Substitutions in a nanobody designed against HPr

The target was the phosphocarrier protein HPr from Lacrimispora saccharolytica.

Target sequence: MKAFDYTVREQSGIHARPAVKLAMESQKYNSRIILFLDEKTADASDVMAIMGLNIKFDDIIRVEITGTDEDTAYEGLRDFLFNRLPY

Starting nanobody, numbered sequentially along the chain: QVKLQESGGGLVQPGGSLRLSCASSVPFSGFYEIGWYRQAPGKQRELVAGILTFRRTFYADSVKGRFTISRDDAKNTVFLQMNSLTTEDTAVYYCNAFNVTGDSFEDYWGQGTQVTVSS

Co-folded model of the target and the binder:
């Protein structure tokens, strides 16, 4: 398992547009990717689950990645969240 | 080519109301989400309200209880009813729609309509 935290920089949070982009990125990998916000969790490949977290600006989400390609998924998701999602 | 056209913006006094419309050149059934964003000078574009394909609505905290999003699928039009307006609602309001086709994200924006709340 690999994991990291992400502080949400999107002023509108992770609503429909960024949620879809995150789900599309997550679906590239074979690993199971779980998002945590407080006591809530969501499968990062499921847009509706991500939206159910109601992620807002400045929230800290934890990303946990488990699978055969978890090292690749870890680097890909970190790059995506830190460098590509805000654009 | 998908085209979105906003209308209904203008100048209104604080406490007033406006109703924005966004007409689409194609049926809304082709979109995952349709919604409204706004951008005030010097600020990032921010979500105001949206409707998903399952008709679930969502709103920014700053507009909950004051704004209502709705749609008329027969007219390919989405509306934003804005009540109890304040000067902080002054912005250009954009209609947005997007879809996912296979592994492609298709994103469409209107040209925007100005809303100015001022005495």
């Amino acid at each position: 398992m690999k994991a990291f935290d992400y502080t949400v920089r999107e002023q509108s949070g992770i609503h429909a547009r960024p949620a879809v982009k995150l789900a599309m990125e997550s679906q590239k990998y074979n690993s199971r990717i779980i998002l945590f916000l407080d006591e809530k969790t969501a499968d990062a490949s499921d847009v509706m689950a991500i939206m159910g977290l109601n992620i807002k600006f400045d929230d800290i989400i934890r990303v946990e990645i488990t699978g055969t390609d978890e090292d690749t998924a870890y680097e890909g998701l970190r790059d995506f969240l830190f460098n590509r999602l805000p654009y | 080519q998908v085209k979105l056209q906003e209308s209904g913006g203008g100048l209104v006094q604080p406490g007033g109301s406006l109703r924005l419309s966004c007409a689409s050149s194609v049926p809304f059934s082709g979109f995952y989400e349709i919604g409204w964003y706004r951008q005030a000078p010097g600020k990032q574009r921010e979500l105001v309200a949206g409707i998903l394909t399952f008709r679930r609505t969502f709103y920014a905290d700053s507009v909950k209880g004051r704004f209502t999003i709705s749609r008329d699928d027969a007219k390919n039009t989405v509306f934003l009813q804005m009540n109890s307006l304040t000067t902080e609602d002054t912005a250009v309001y954009y209609c947005n729609a997007f879809n996912v086709t296979g592994d492609s994200f298709e994103d469409y924006w209107g040209q925007g309509t100005q809303v100015t709340v001022s005495s």

All structures and changes in binding described here were computed, not measured.

The first mutant carried D103F in CDR3, and predicted affinity fell. The aspartate had only grazed target M24, and with phenylalanine the nanobody could not be placed reliably on HPr. A large ring may have been hard to fit at this edge of the interface. The starting design remained the incumbent, the best design so far and the parent of the next mutant.

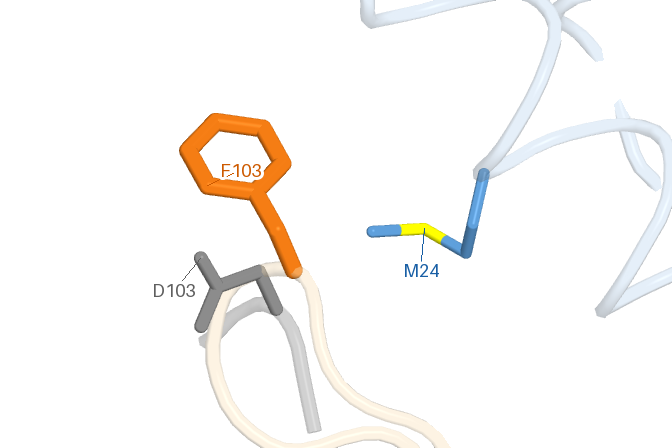
D103F near target M24, with the old side chain in gray, the new one in orange and the target in blue. Each close-up shows one of several predicted models, with close polar atoms joined by dashes; the text counts only contacts that most of the models share.

Together, F105R and D107E in CDR3 were predicted to weaken binding and were dropped. Binder F105 had rested against R17, V20, K21 and M24 along a target helix, while binder D107 formed a salt bridge with target R17. The mutant had no dependable bound structure. Arginine may have brought positive charge too near the target's basic residues, and the longer glutamate may have fitted the salt bridge poorly.

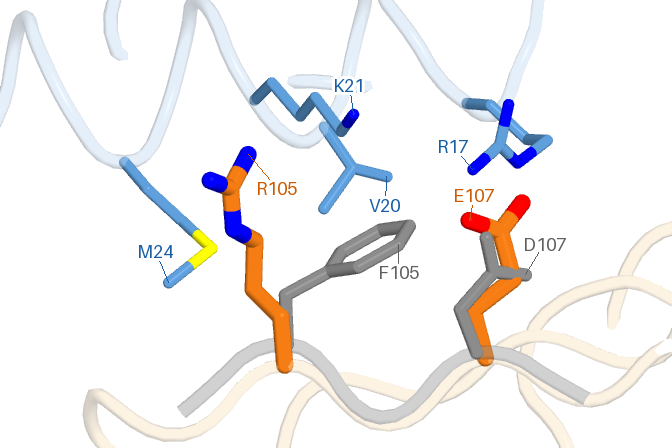
F105R and D107E, overlaid on the incumbent's pose, with target R17, V20, K21 and M24.

The combination of E33P, L52K and F98D was computed to be unfavorable and was discarded. In the incumbent, E33 in CDR1 met target A16, L52 in CDR2 met target M48 and M51, and F98 in CDR3 lay on target R17 and V20. The new contacts were uncertain. Two substitutions put charges where hydrophobic side chains had packed, and proline restricts the backbone, so any of the three could have contributed.

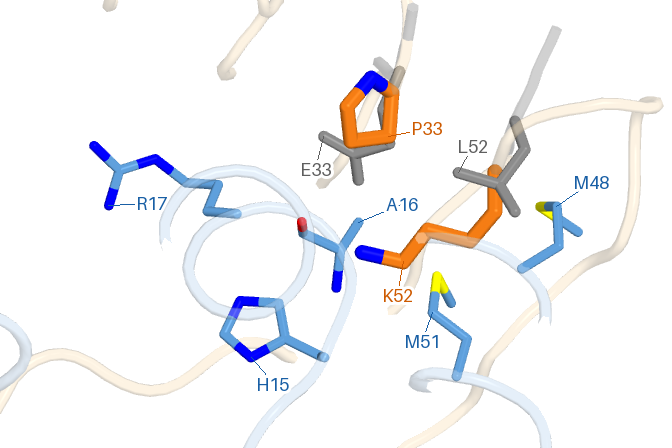
L52K and E33P, overlaid on the incumbent's pose, with target H15, A16, R17, M48 and M51.

With L52N and F54Y in CDR2, predicted binding was essentially unchanged, and the incumbent stayed. Asparagine gave up the leucine's packing against target M48 and M51, and neither ring at binder position 54 touched HPr consistently. Binder F58 also lost target M51, and binder D61 lost its salt bridge to target K56. These contacts apparently mattered little in this design.

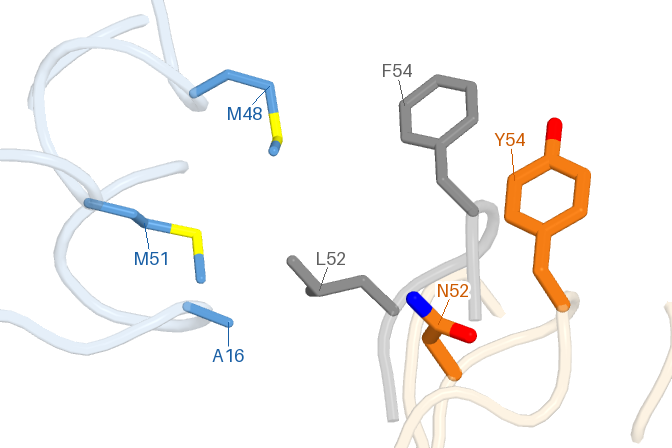
L52N and F54Y with target A16, M48 and M51.

Predicted affinity rose with F98Y, and this mutant became the incumbent. Tyrosine covered target R17 and V20 as phenylalanine had, while framework Q44 exchanged packing on target Q11 for a hydrogen bond to its backbone. A ring bearing a hydroxyl plausibly suited a patch that was part polar and part hydrophobic, although the local contacts did not explain the gain.

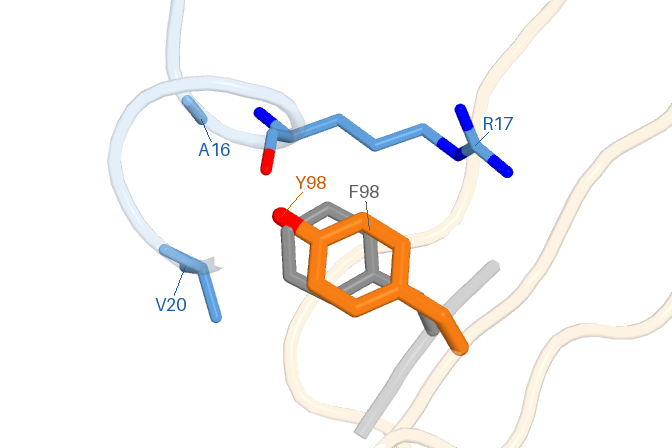
F98Y with target A16, R17 and V20.

A mutant bearing L52V, F58Y and Y98D was expected to be a much weaker binder and was set aside. In the new incumbent, L52 only brushed target A16 and M51, and F58 only brushed that methionine, whereas Y98 packed against target R17 and V20. No clear binding mode emerged for the mutant. Replacing the ring with a short carboxylate was a likely cause, though it was not tested alone.

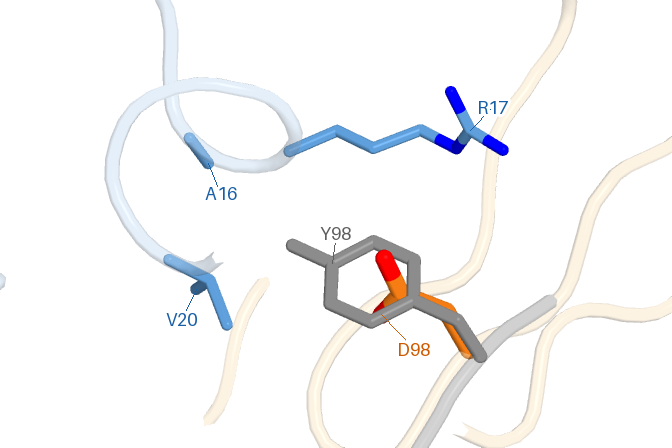
Y98D, overlaid on the incumbent's pose, with target A16, R17 and V20.

Pairing F54L with F105V sharply reduced predicted binding, so neither was kept. Binder F54 had no lasting contact to lose, but binder F105 had spanned the target helix from R17 to M24. The mutant's placement was uncertain, and the simplest inference was that valine was too short to cover that stretch.

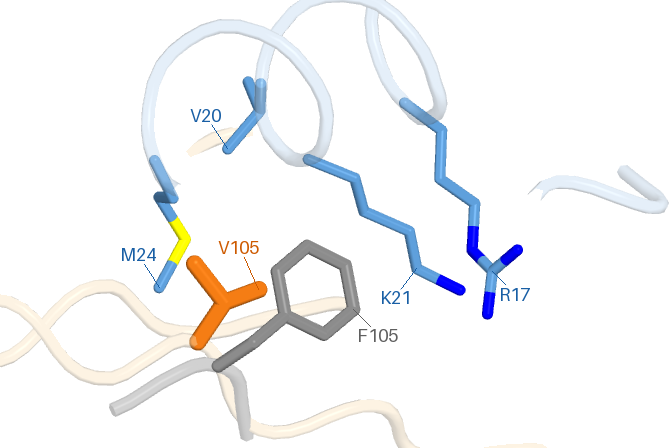
F105V, overlaid on the incumbent's pose, with target R17, V20, K21 and M24.

F54K with Y98T was computed to be strongly unfavorable, leaving the incumbent in place. No trustworthy arrangement of the complex resulted. Since binder F54 had stood largely clear of HPr, suspicion fell on the small threonine, which offered target R17 and V20 much less surface than tyrosine. An effect of the lysine could not be excluded.

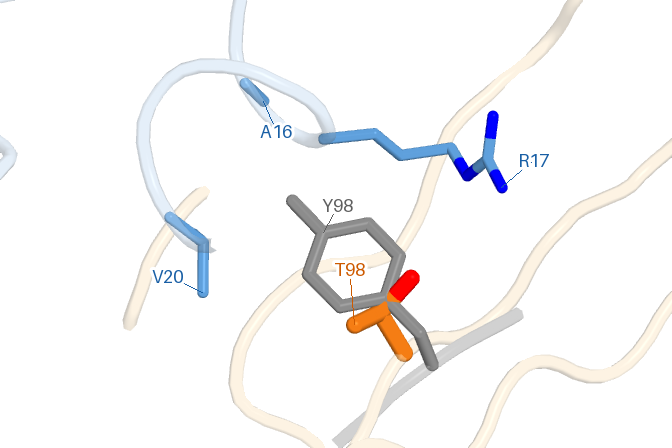
Y98T with target A16, R17 and V20.

Y32F in CDR1 and F58T in CDR2 improved predicted binding, and both joined F98Y in the incumbent. Binder position 32 kept its packing on target V20 while shedding a hydroxyl, which may have suited that nonpolar neighbor. Threonine gave up the old ring's faint contact with target M51. Neither change clearly accounted for the improvement.

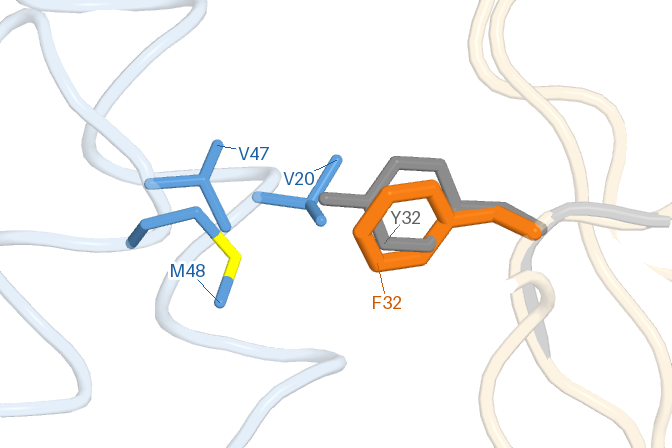
Y32F with target V20, V47 and M48.

When Y98F was combined with F105I, predicted affinity fell steeply, and the incumbent held. Its Y98 by now made a hydrogen bond to the backbone of target R17, which a phenylalanine side chain cannot supply. Binder I105 retained target V20, K21 and M24 but lost R17, and binder V100 lost target M24. New packing on target A16 and a hydrogen bond from framework Y37 to target R17 did not compensate, suggesting that the way the arginine was held mattered.

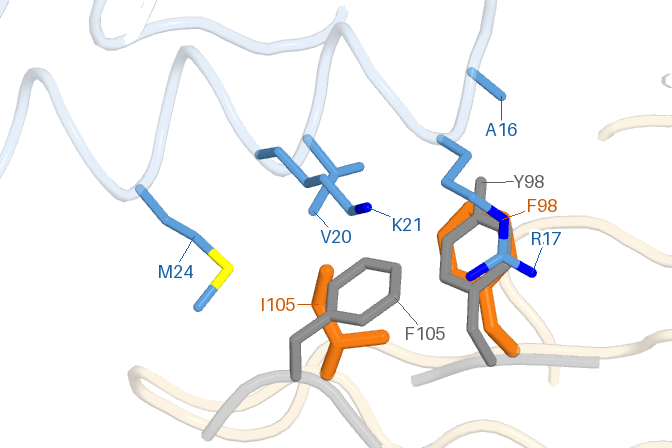
F105I and Y98F with target A16, R17, V20, K21 and M24.

R56W, Y98W and D103G were jointly predicted to weaken binding and were not adopted. Binder W98 packed on target A16, R17 and V20 but lacked the tyrosine's hydrogen bond. Binder F32 lost target V20, and the salt bridge from binder D61 to target K56 disappeared. Binder position 56 still had no regular partner and position 103 still skimmed target M24, which made the larger ring at 98 the likeliest cause.

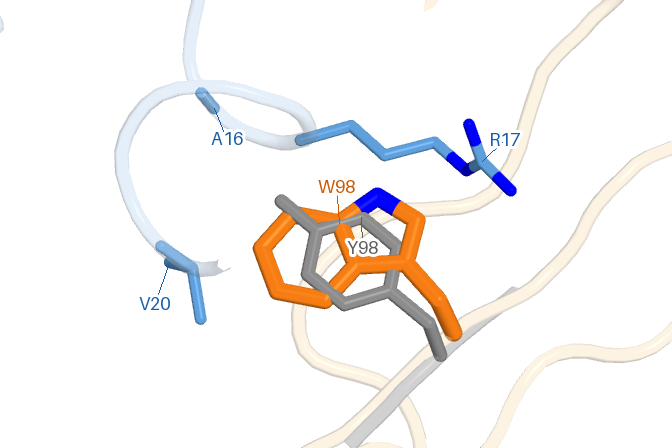
Y98W with target A16, R17 and V20.

On its own, D103G left predicted binding about the same and was not carried forward. Glycine, like aspartate, made only glancing contact with target M24. The acidic side chain therefore seemed dispensable, and the preceding loss probably came from one or both tryptophans.

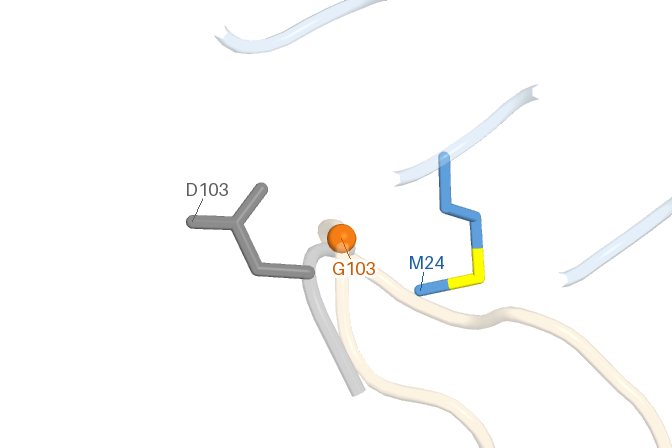
D103G with target M24.

The mutant with F32V, N96Y and F105A was expected to be a far weaker binder and was rejected. It removed the binder rings that had covered target V20 and the surrounding helix, and added bulk where binder N96 had lightly touched target R17. Lost packing and crowding were both plausible, but there was no reliable bound structure to distinguish them.

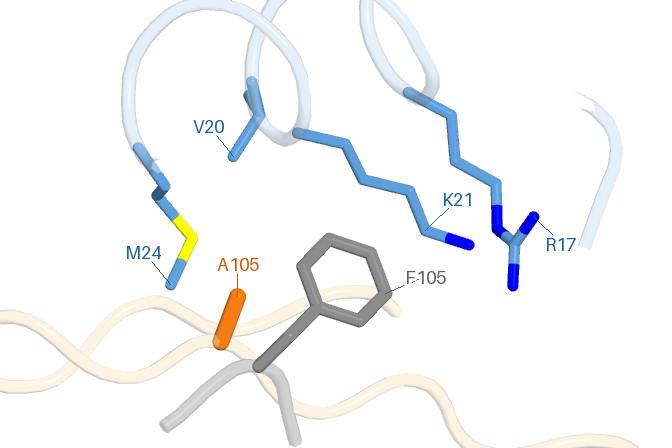
F105A, overlaid on the incumbent's pose, with target R17, V20, K21 and M24.

Three CDR2 substitutions, L52T, T53F and R56W, were predicted to strengthen binding greatly, and all entered the incumbent. Binder W56 packed against target M51, where arginine had made no consistent contact. Binder T52 only grazed target A16 and M51, as leucine had, and position 53 still lacked a steady partner. Elsewhere, binder F32 gained target V47, binder F54 gained target M51, and binder T58 gained target H15. Framework Y37, L47 and D61 lost their respective contacts with target H15, S12 and K56.

The loop may have resettled around the target methionine, whose flexible, sulfur-containing side chain packs well against aromatic rings. The credit belonged to the whole set, especially as R56W had made no such contact in an earlier mutant.

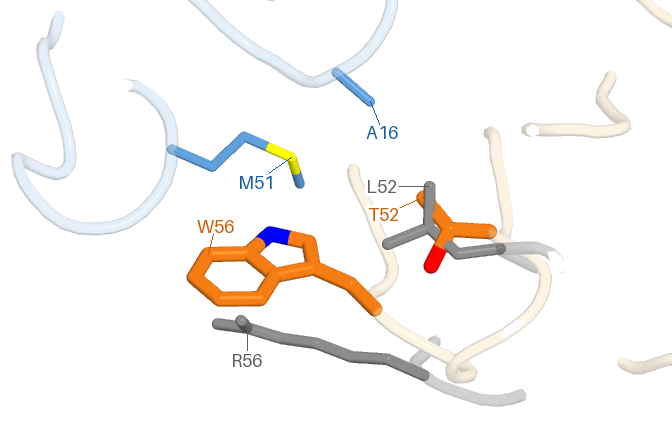
L52T and R56W with target A16 and M51.

Predicted binding was reduced by W56L with Y98M, and the incumbent was retained. Leucine scarcely reached target M51, on which tryptophan had packed. Binder M98 lay against target A16, R17 and V20 without the tyrosine's hydrogen bond. Either loss could have outweighed the extra packing gained by binder F32 and E33.

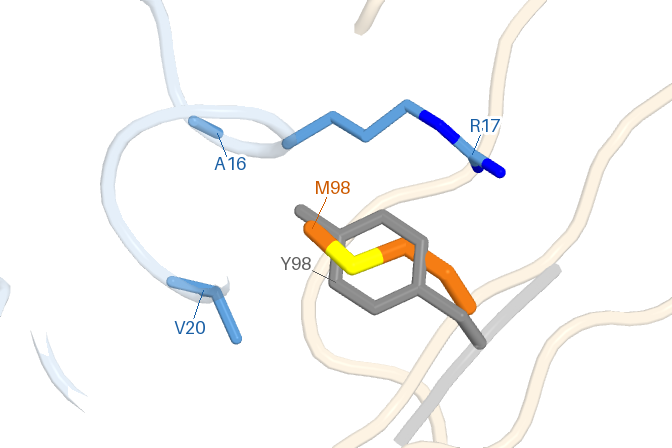
Y98M with target A16, R17 and V20.

The single substitution F105M was computed to be unfavorable and was not kept. Methionine preserved contact with target R17, V20 and K21 but not M24. Binder Y98 also lost target V20, although framework Y37 gained a hydrogen bond to target R17. A flexible hydrophobic chain apparently could not replace the broad, rigid ring.

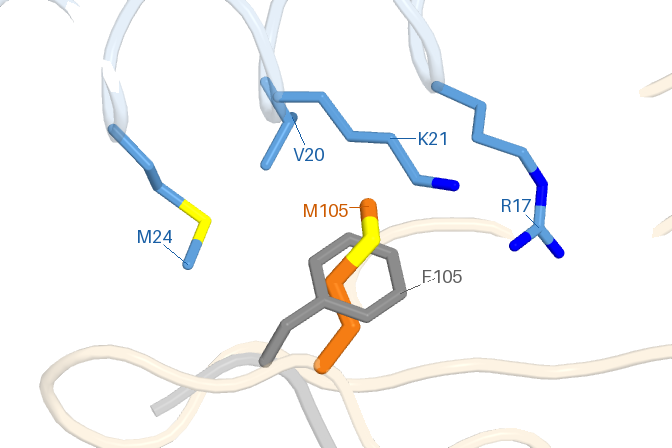
F105M with target R17, V20, K21 and M24.

The best design overall carried Y32F, L52T, T53F, R56W, F58T and F98Y. It was expected to be a much stronger binder than the starting nanobody, with moderate confidence in its modelled interface.

Final sequence: QVKLQESGGGLVQPGGSLRLSCASSVPFSGFFEIGWYRQAPGKQRELVAGITFFRWTTYADSVKGRFTISRDDAKNTVFLQMNSLTTEDTAVYYCNAYNVTGDSFEDYWGQGTQVTVSS

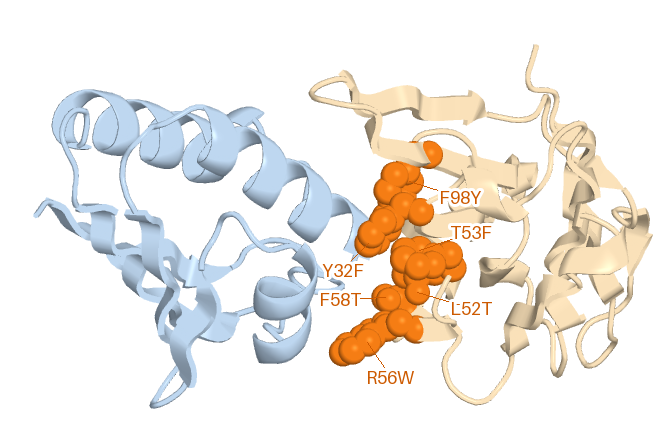
The final complex, with HPr in pale blue, the nanobody in pale orange and the substituted side chains as orange spheres.

The predictions favored aromatic cover of the target helix from R17 to M24. That meant phenylalanine at binder position 105 to span the helix, and tyrosine at 98 to pack on target R17 and V20 and hydrogen-bond to the arginine's backbone. Binder N96 and D107 added a hydrogen bond and a salt bridge to the same arginine, and binder V100 met target M24. The target's hydrophobic V47, M48 and M51 were best served by binder F32, F54 and W56, accompanied by T52 and F53, while binder L47 and T58 lay against target H15. The separate contributions of these residues were not established.

The changes to avoid were replacing either ring at binder positions 98 and 105, particularly with small or charged side chains, and placing a bulky ring at 103. Every mutant that removed Y98 or F105 had lower predicted affinity, even when it gained contacts elsewhere.